A single tyrosine stands out on the largely helical, largely hydrophobic face of Helicobacter ribosome-binding factor A that was the target of this nanobody design. Around it lie leucines, alanines and serines, with a glutamate at one edge.

The target had the sequence: MQKNEIIKQKQEAFLQESLSLALASLSDIRINSLTITKVEVSRGKQDVKIYLDKLGIDNEREVLDALKRARNILKEYILNVTGWYAPPKLNFIIDDGLEAQNRLDEIFKQIHKDEKKD

The starting binder, a nanobody, had the sequence: QVQLQESGGGLVQAGGSLRVSCAASGRSIALLSVAWFRQAPGKEREFLAAMNIIGRTEYGDSVRGRFTISRDYAKNSVDLQLDGLRPEDTAVYYCAATTRPTTSTSASAYDYWGQGTQVTVSS

Predicted starting complex, target first:
């Protein structure tokens, strides 16, 4: 494993723990009990992917909308704890394990599109 | 495994200011909820201020507007700026922390405690 990859993995583990605590610190009950399963940081630190355990999420659209409203608080927190130059884009991904590519498409298209409800 | 040590207490005249500091070891303050309490002889322990993981704060009514809680990531400390001090602020000031996300005003919410620092305000 390259030294750069080890540094990246340690940063991702730190952010997984710190963002888990940050989410739990929010007052919004729709998102303050979410479980982060993985954090991925892009090479240039422009993007942070935050994977959420599907267990305990009843309404995926509602959770994702609430997370969008909390993005600025979470971006500011990341800047404070990492010292990064600029805030990253945050991408929230609901992860159901082996069904991650399970084409929730079939169910999503029946129930709801994430961005078309309203 | 988290250890807290307060410093910065002392003697100050009424109307003066003092900064007390809570240095944490064993865990980054980015991963702690921290609170300050105080206790004067013969009185119950009193909540002063709390700061949760994301930096949101709560203050006790008796100190709101006079005391300010803040974090110093470089020193891994949580500080309490004490302004407009009065003789009734004389007490031992305690730092407390937990790994749970909270701004609770209850001492029972906090798992780790420092030994305290004496603040004495003279007339």
């Amino acid at each position: 494993m390259q030294k750069n990859e080890i540094i990246k993995q340690k940063q991702e583990a730190f952010l997984q723990e710190s963002l888990s605590l940050a989410l739990a610190s929010l007052s919004d009950i729709r998102i303050n009990s979410l479980t982060i399963t993985k954090v991925e940081v892009s090479r240039g630190k422009q993007d942070v992917k935050i994977y959420l355990d599907k267990l305990g999420i009843d309404n995926e659209r509602e959770v994702l909308d609430a997370l969008k409203r909390a993005r600025n608080i979470l971006k500011e927190y990341i800047l404070n704890v990492t010292g990064w130059y600029a805030p990253p884009k945050l991408n929230f991904i609901i992860d159901d394990g082996l069904e991650a590519q399970n084409r929730l498409d079939e169910i999503f298209k029946q129930i709801h599109k994430d961005e078309k409800k309203d | 495994q988290v250890q807290l040590q307060e410093s910065g207490g002392g003697l100050v005249q009424a109307g003066g200011s003092l900064r007390v500091s809570c240095a944490a070891s064993g865990r980054s303050i980015a991963l702690l909820s921290v609170a300050w309490f105080r206790q004067a002889p013969g009185k119950e322990r009193e909540f002063l201020a709390a700061m949760n993981i994301i930096g949101r704060t709560e203050y006790g009514d008796s100190v709101r507007g006079r005391f300010t809680i803040s974090r110093d990531y470089a020193k891994n400390s949580v500080d309490l700026q004490l302004d407009g001090l009065r003789p009734e602020d004389t007490a031992v000031y305690y730092c407390a922390a937990t790994t749970r996300p909270t701004t609770s005003t209850s001492a029972s919410a906090y798992d780790y405690w420092g030994q305290g620092t004496q603040v004495t305000v003279s007339s």

All structures were computed, and the effect of each replacement was inferred from them rather than measured. Residues are numbered sequentially along each chain, not by an antibody scheme.

That tyrosine, the target's Tyr77, formed a hydrogen bond with the backbone of Ala30 in the binder's CDR1. In the same loop, Arg27 made a salt bridge with the target's Glu17, and Leu31 lay against Glu17, Ser18 and Leu21. CDR2 supplied Asn52, Ile53 and Ile54, which together covered target residues Leu21, Ala22, Ser25, Leu26 and Tyr77. Pro101 of CDR3 met the target's Ala24 and Ser25, and the binder's framework residue Tyr73 rested on Asn80 and Val81. Each mutant was made from the best design so far and compared with it.

The first mutant was N52S, in CDR2, where the asparagine formed a hydrogen bond to the backbone of the target's Ser25. Swapping in serine was predicted to leave the nanobody a weaker binder. No reliable pose emerged for the complex. Serine can also form hydrogen bonds, but it is shorter and may not have reached the target's main chain.

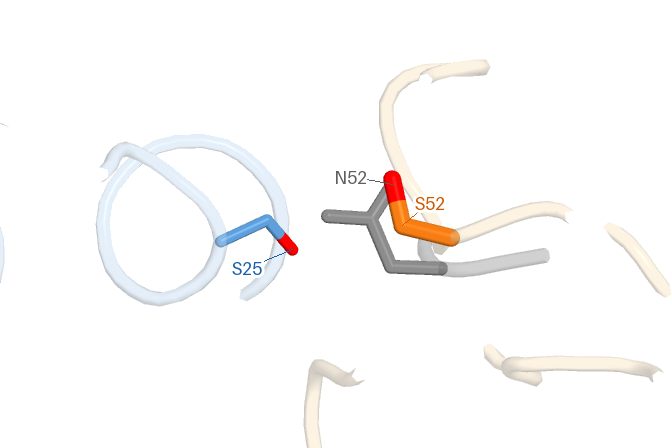
N52S is shown beside the target's Ser25, with the old side chain in gray, the new one in orange and target residues in blue. Dashes in these pictures mark polar contacts in a single prediction; the discussion ignores those that don't recur across predictions.

The replacement S33A removed a hydroxyl from a CDR1 residue that had no consistent contact with the target. Predicted binding improved, and Ala33 was carried forward. The alanine made no lasting contact either, but the binder's Ile53 now reached the target's Ala22, and Ile54 reached its Ile73. The benefit was probably indirect, perhaps a small change in how the loops sat against one another.

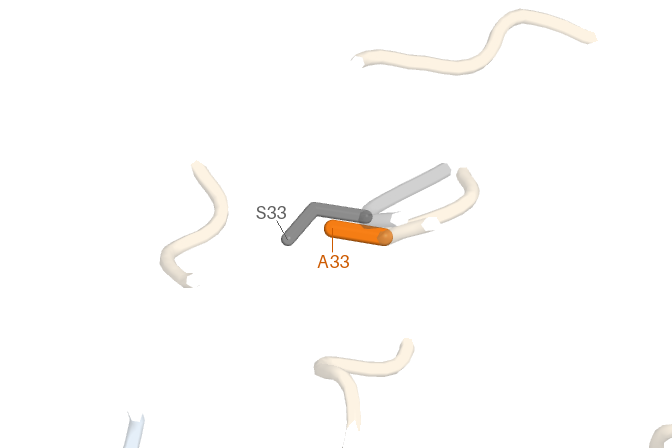
S33A is shown in close-up, with no target residue near enough to be drawn.

In R56I, isoleucine replaced a CDR2 arginine that only grazed the target's Ser27. With this replacement the nanobody was expected to bind better, and it became the best design so far. Ile56 packed against the target's Ile73. Nearby, the binder's Asn52 settled against Ser25, while Ile54 gained a backbone hydrogen bond to Ser25 and a contact with Leu74. A long, charged side chain with little to do had given way to a nonpolar one facing a nonpolar partner, which plausibly helped seat the whole loop.

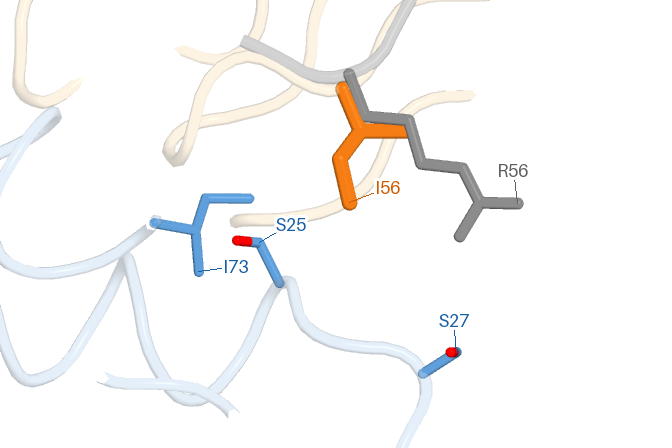
R56I is shown with the target's Ser25, Ser27 and Ile73.

The mutant I53F put an aromatic ring in place of the CDR2 isoleucine that lay among the target's Leu21, Ala22 and Tyr77. In a word, the prediction was worse, and by a wide margin. The binder could not be placed on the target with confidence. Both residues are hydrophobic, so shape was the likely problem: a broad, rigid ring may not fit a space that suits a branched aliphatic chain.

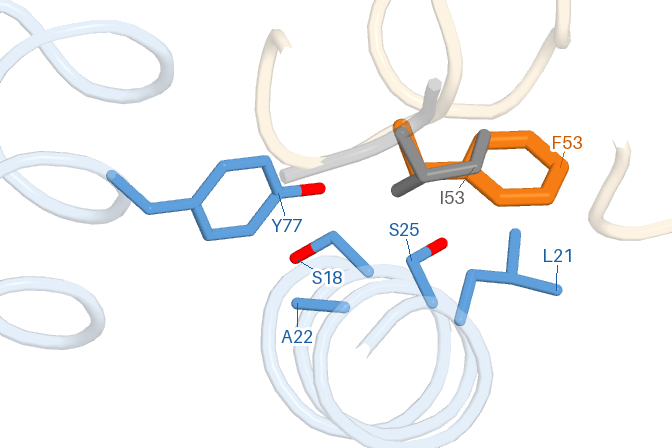
I53F is shown with the target's Ser18, Leu21, Ala22, Ser25 and Tyr77.

The replacement N52Y enlarged the binder residue that both touched the target's Ser25 and bonded to its backbone. The mutant was expected to fall far short of the best design so far. Tyr52 found no stable partner. The binder's Ile53 also lost Ala22, and Ile54 lost Leu74 and its hydrogen bond to Ser25. The ring presumably could not reproduce the amide's geometry and disturbed its neighbors as well.

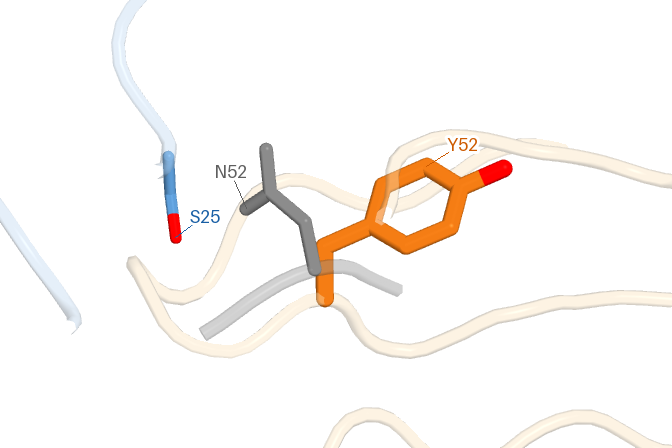
N52Y is shown with the target's Ser25.

In I54Q, glutamine replaced the CDR2 isoleucine that by now touched the target's Ala22, Leu26, Ile73, Leu74 and Tyr77 and made a backbone hydrogen bond to Ser25. The change badly hurt predicted binding. It left no dependable model of the complex. An amide buried among such nonpolar side chains must give up water and finds little to bond with in return, which probably explains the loss.

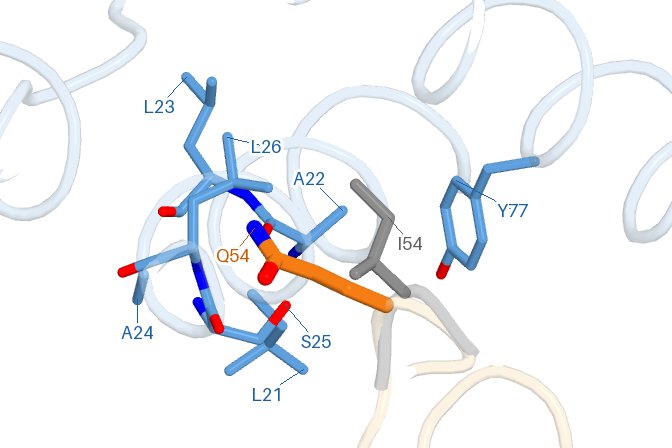
I54Q is laid onto the earlier design's pose, among target residues that include Ala22, Ser25, Leu26 and Tyr77.

The mutant R27F altered the CDR1 arginine that was paired with the target's Glu17. Swapping in phenylalanine gave a much weaker binder in the prediction. Phe27 made no persistent contact, and over in CDR2, Ile54 lost Leu74 and its hydrogen bond to Ser25. An uncharged ring cannot form a salt bridge, and the more distant losses suggested that this charge pair helped hold the nanobody in position.

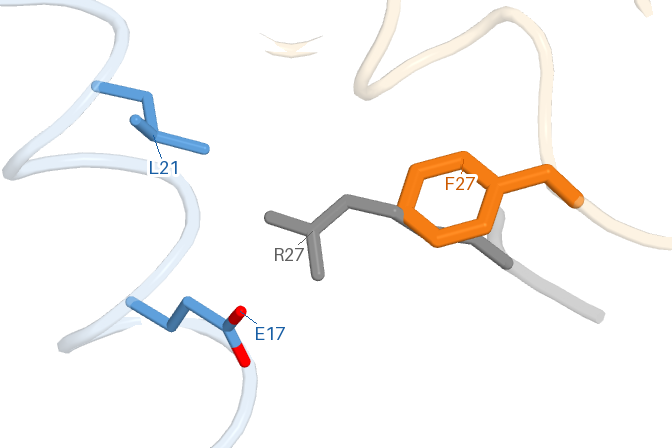
R27F is shown with the target's Glu17 and Leu21.

The replacement T99V exchanged a hydroxyl for a methyl group in CDR3, where the threonine just brushed the target's Leu21. Modelled binding was reduced. Val99 came into no fuller contact with Leu21, but CDR2 rearranged its contacts. Ile54 traded its hydrogen bond to the target's Ser25 for simple packing, Asn52 no longer packed against Ser25, and Ile53 lost Ala22. The hydroxyl may have supported the binder's own loop structure, though the contacts did not establish this.

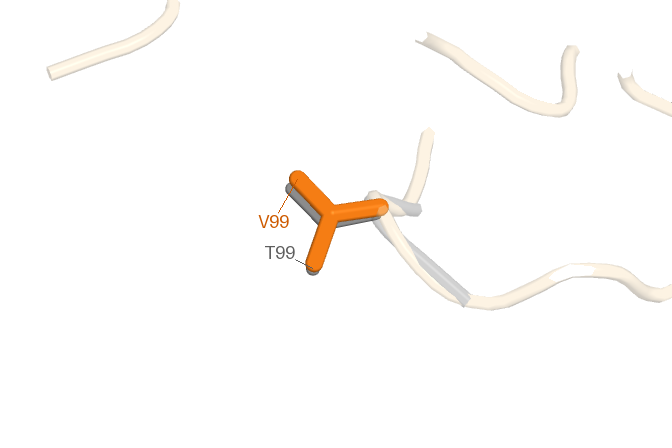
T99V is shown in close-up, with no target residue within drawing range.

In I54V, one carbon was trimmed from the isoleucine in the hydrophobic patch running from the target's Ala22 and Leu26 to Ile73, Leu74 and Tyr77. With valine, the nanobody was predicted to bind about equally well, and Ile54 was retained. Val54 kept those contacts except for Leu74 and lacked the backbone hydrogen bond to Ser25, while the binder's Ile53 gained a contact with Ser25. Taken with I54Q, this suggested that nonpolar character mattered more here than exact length.

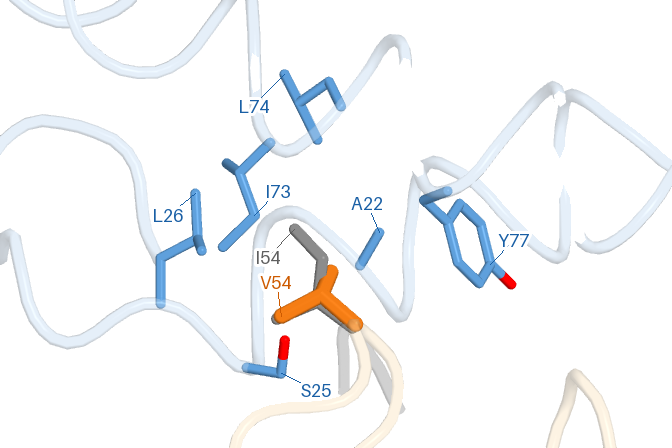
I54V is shown with the target's Ala22, Ser25, Leu26, Ile73, Leu74 and Tyr77.

The mutant A30G removed the methyl group from the CDR1 residue that touched the target's Val81 and bonded through its backbone to Tyr77. The computed verdict was better, and Gly30 joined Ala33 and Ile56 in the best design so far. The hydrogen bond survived, but the Val81 contact disappeared, as did that between the binder's Leu31 and Glu17. Lost contacts do not explain a gain. Glycine permits backbone angles that are unfavorable for alanine, so it may have relieved strain in the loop.

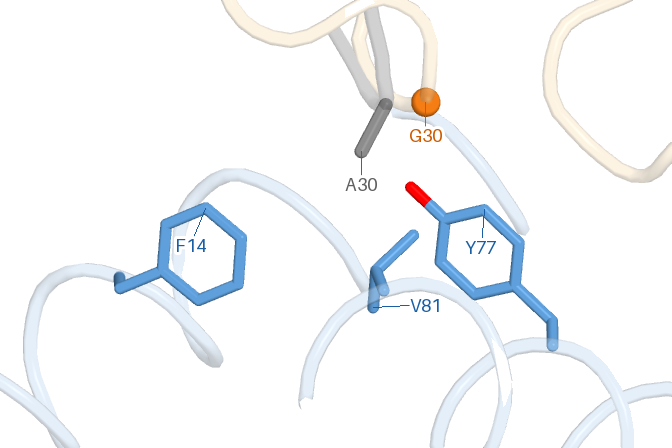
A30G is shown with the target's Phe14, Tyr77 and Val81.

The replacement N52Q lengthened by one methylene the side chain that bonded to the backbone of the target's Ser25. This mutant was expected to fall well below the best design so far. No convincing pose was found, although the amide group was preserved. Since a shorter residue, a longer one and an aromatic one had all fared worse, the position appeared to need asparagine's particular reach.

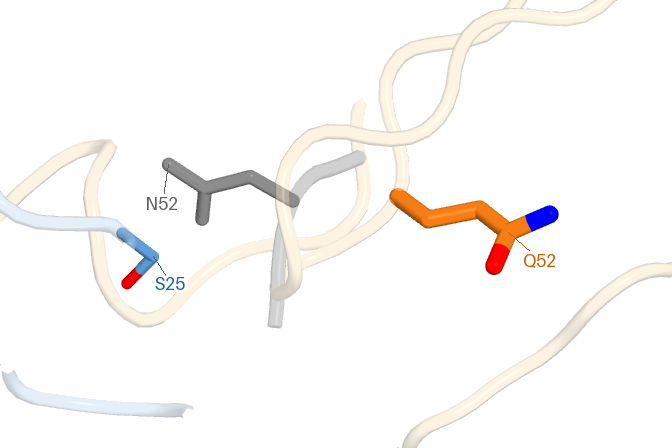
N52Q is shown with the target's Ser25.

In L31I, an isomer replaced the CDR1 leucine that now lay against the target's Phe14, Ser18 and Leu21. The change hurt predicted binding. Ile31 kept the same partners, but the binder's Ile54 lost Leu74 and its Tyr73 lost Val81. Isoleucine branches closer to the backbone than leucine, and this may have nudged the nanobody enough to loosen contacts elsewhere.

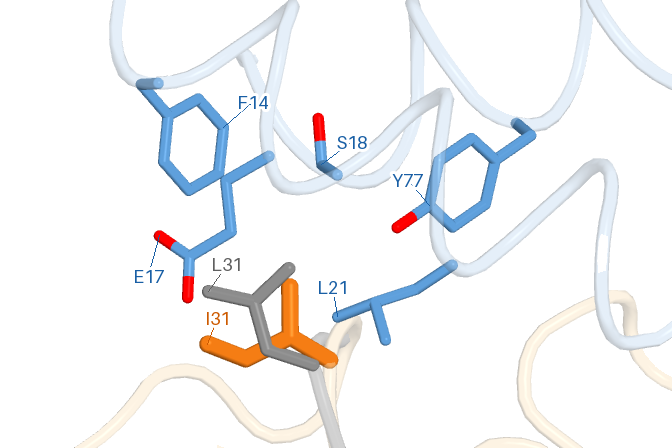
L31I is shown with the target's Phe14, Glu17, Ser18, Leu21 and Tyr77.

The replacement I54Q was then made in the design containing Gly30, where Ile54 still occupied the target's hydrophobic patch and bonded to Ser25. Swapping in glutamine was predicted to leave a far weaker binder. Once more the complex had no trustworthy pose, consistent with a polar group being unwelcome in this patch in either background.

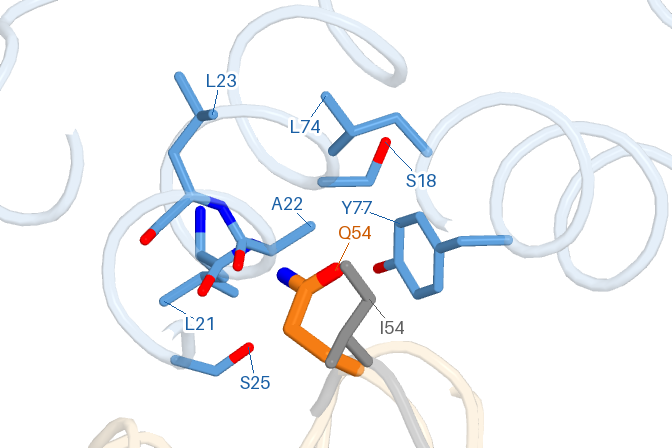
I54Q is superimposed on the earlier design's pose, near target residues that include Leu21, Ala22, Ser25, Leu74 and Tyr77.

The mutant P101W placed tryptophan in CDR3, where the proline rested on the target's Ala24 and Ser25. Predicted binding was sharply reduced. The position of the nanobody on the target became uncertain. The indole may have been too large for such a close approach, or the loop may have needed proline's rigidity; this mutant could not separate the two explanations.

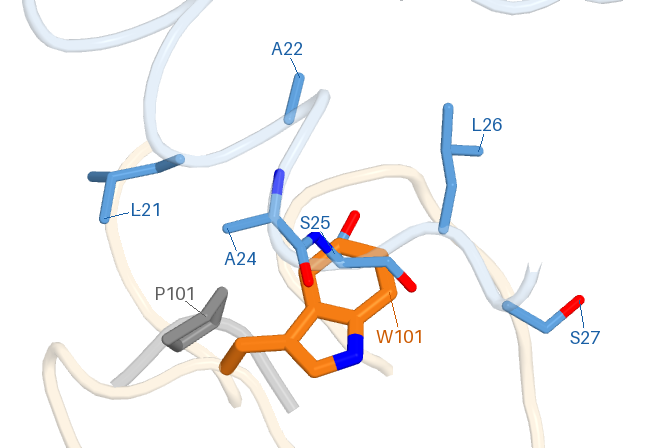
P101W is laid onto the earlier design's pose, beside target residues that include Leu21, Ala24, Ser25 and Leu26.

The replacement N52Y was also made in the Gly30 design, whose Asn52 kept its packing and hydrogen bond with the target's Ser25. With tyrosine, the nanobody was expected to bind much worse. As before, Tyr52 held no steady contact, Ile53 lost Ala22, and Ile54 lost both Leu74 and the bond to Ser25. The repetition strengthened the inference that a bulky residue here unsettled CDR2.

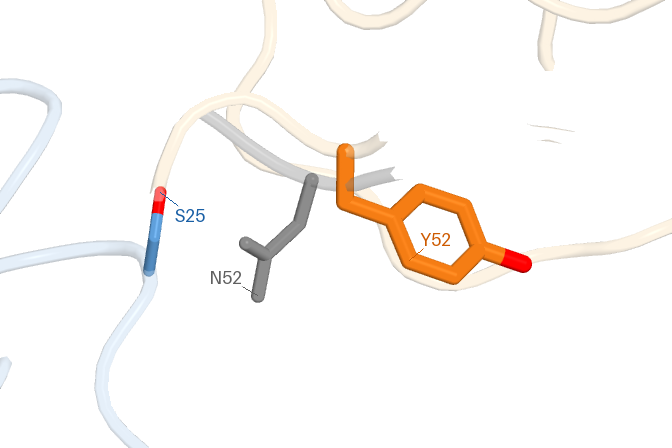
N52Y in the Gly30 design is shown with the target's Ser25.

The best design overall was A30G+S33A+R56I. It was predicted to bind far better than the starting nanobody, although its interface was modelled with only moderate confidence.

Its sequence was: QVQLQESGGGLVQAGGSLRVSCAASGRSIGLLAVAWFRQAPGKEREFLAAMNIIGITEYGDSVRGRFTISRDYAKNSVDLQLDGLRPEDTAVYYCAATTRPTTSTSASAYDYWGQGTQVTVSS

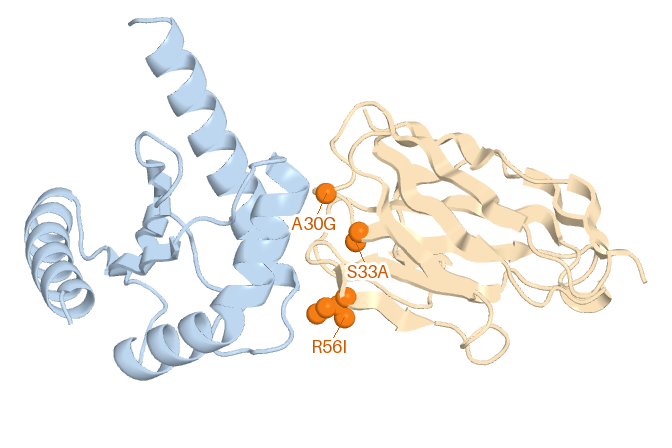
The final complex is shown with the target in pale blue, the binder in pale orange and the side chains that differ from the start as orange spheres.

Against this target, the predictions favored a binder with branched aliphatic side chains in CDR2: isoleucine at position 53 against the target's Leu21, Ala22 and Tyr77, and isoleucine or valine at 54 in the patch around Leu26 and Ile73. Isoleucine was also preferred to arginine at 56. Polar interactions framed this core, with the binder's Asn52 bonding to the backbone of Ser25, Arg27 pairing with Glu17, and the backbone of Gly30 bonding to Tyr77. The binder's Leu31, Pro101 and Tyr73 completed the surface, though the last was never varied. Just off the interface, the predictions preferred alanine to serine at 33 and threonine to valine at 99. They argued against aromatic rings at binder positions 27, 52, 53 and 101, a polar amide at 54, any of the tested changes in length at 52, and isoleucine at 31.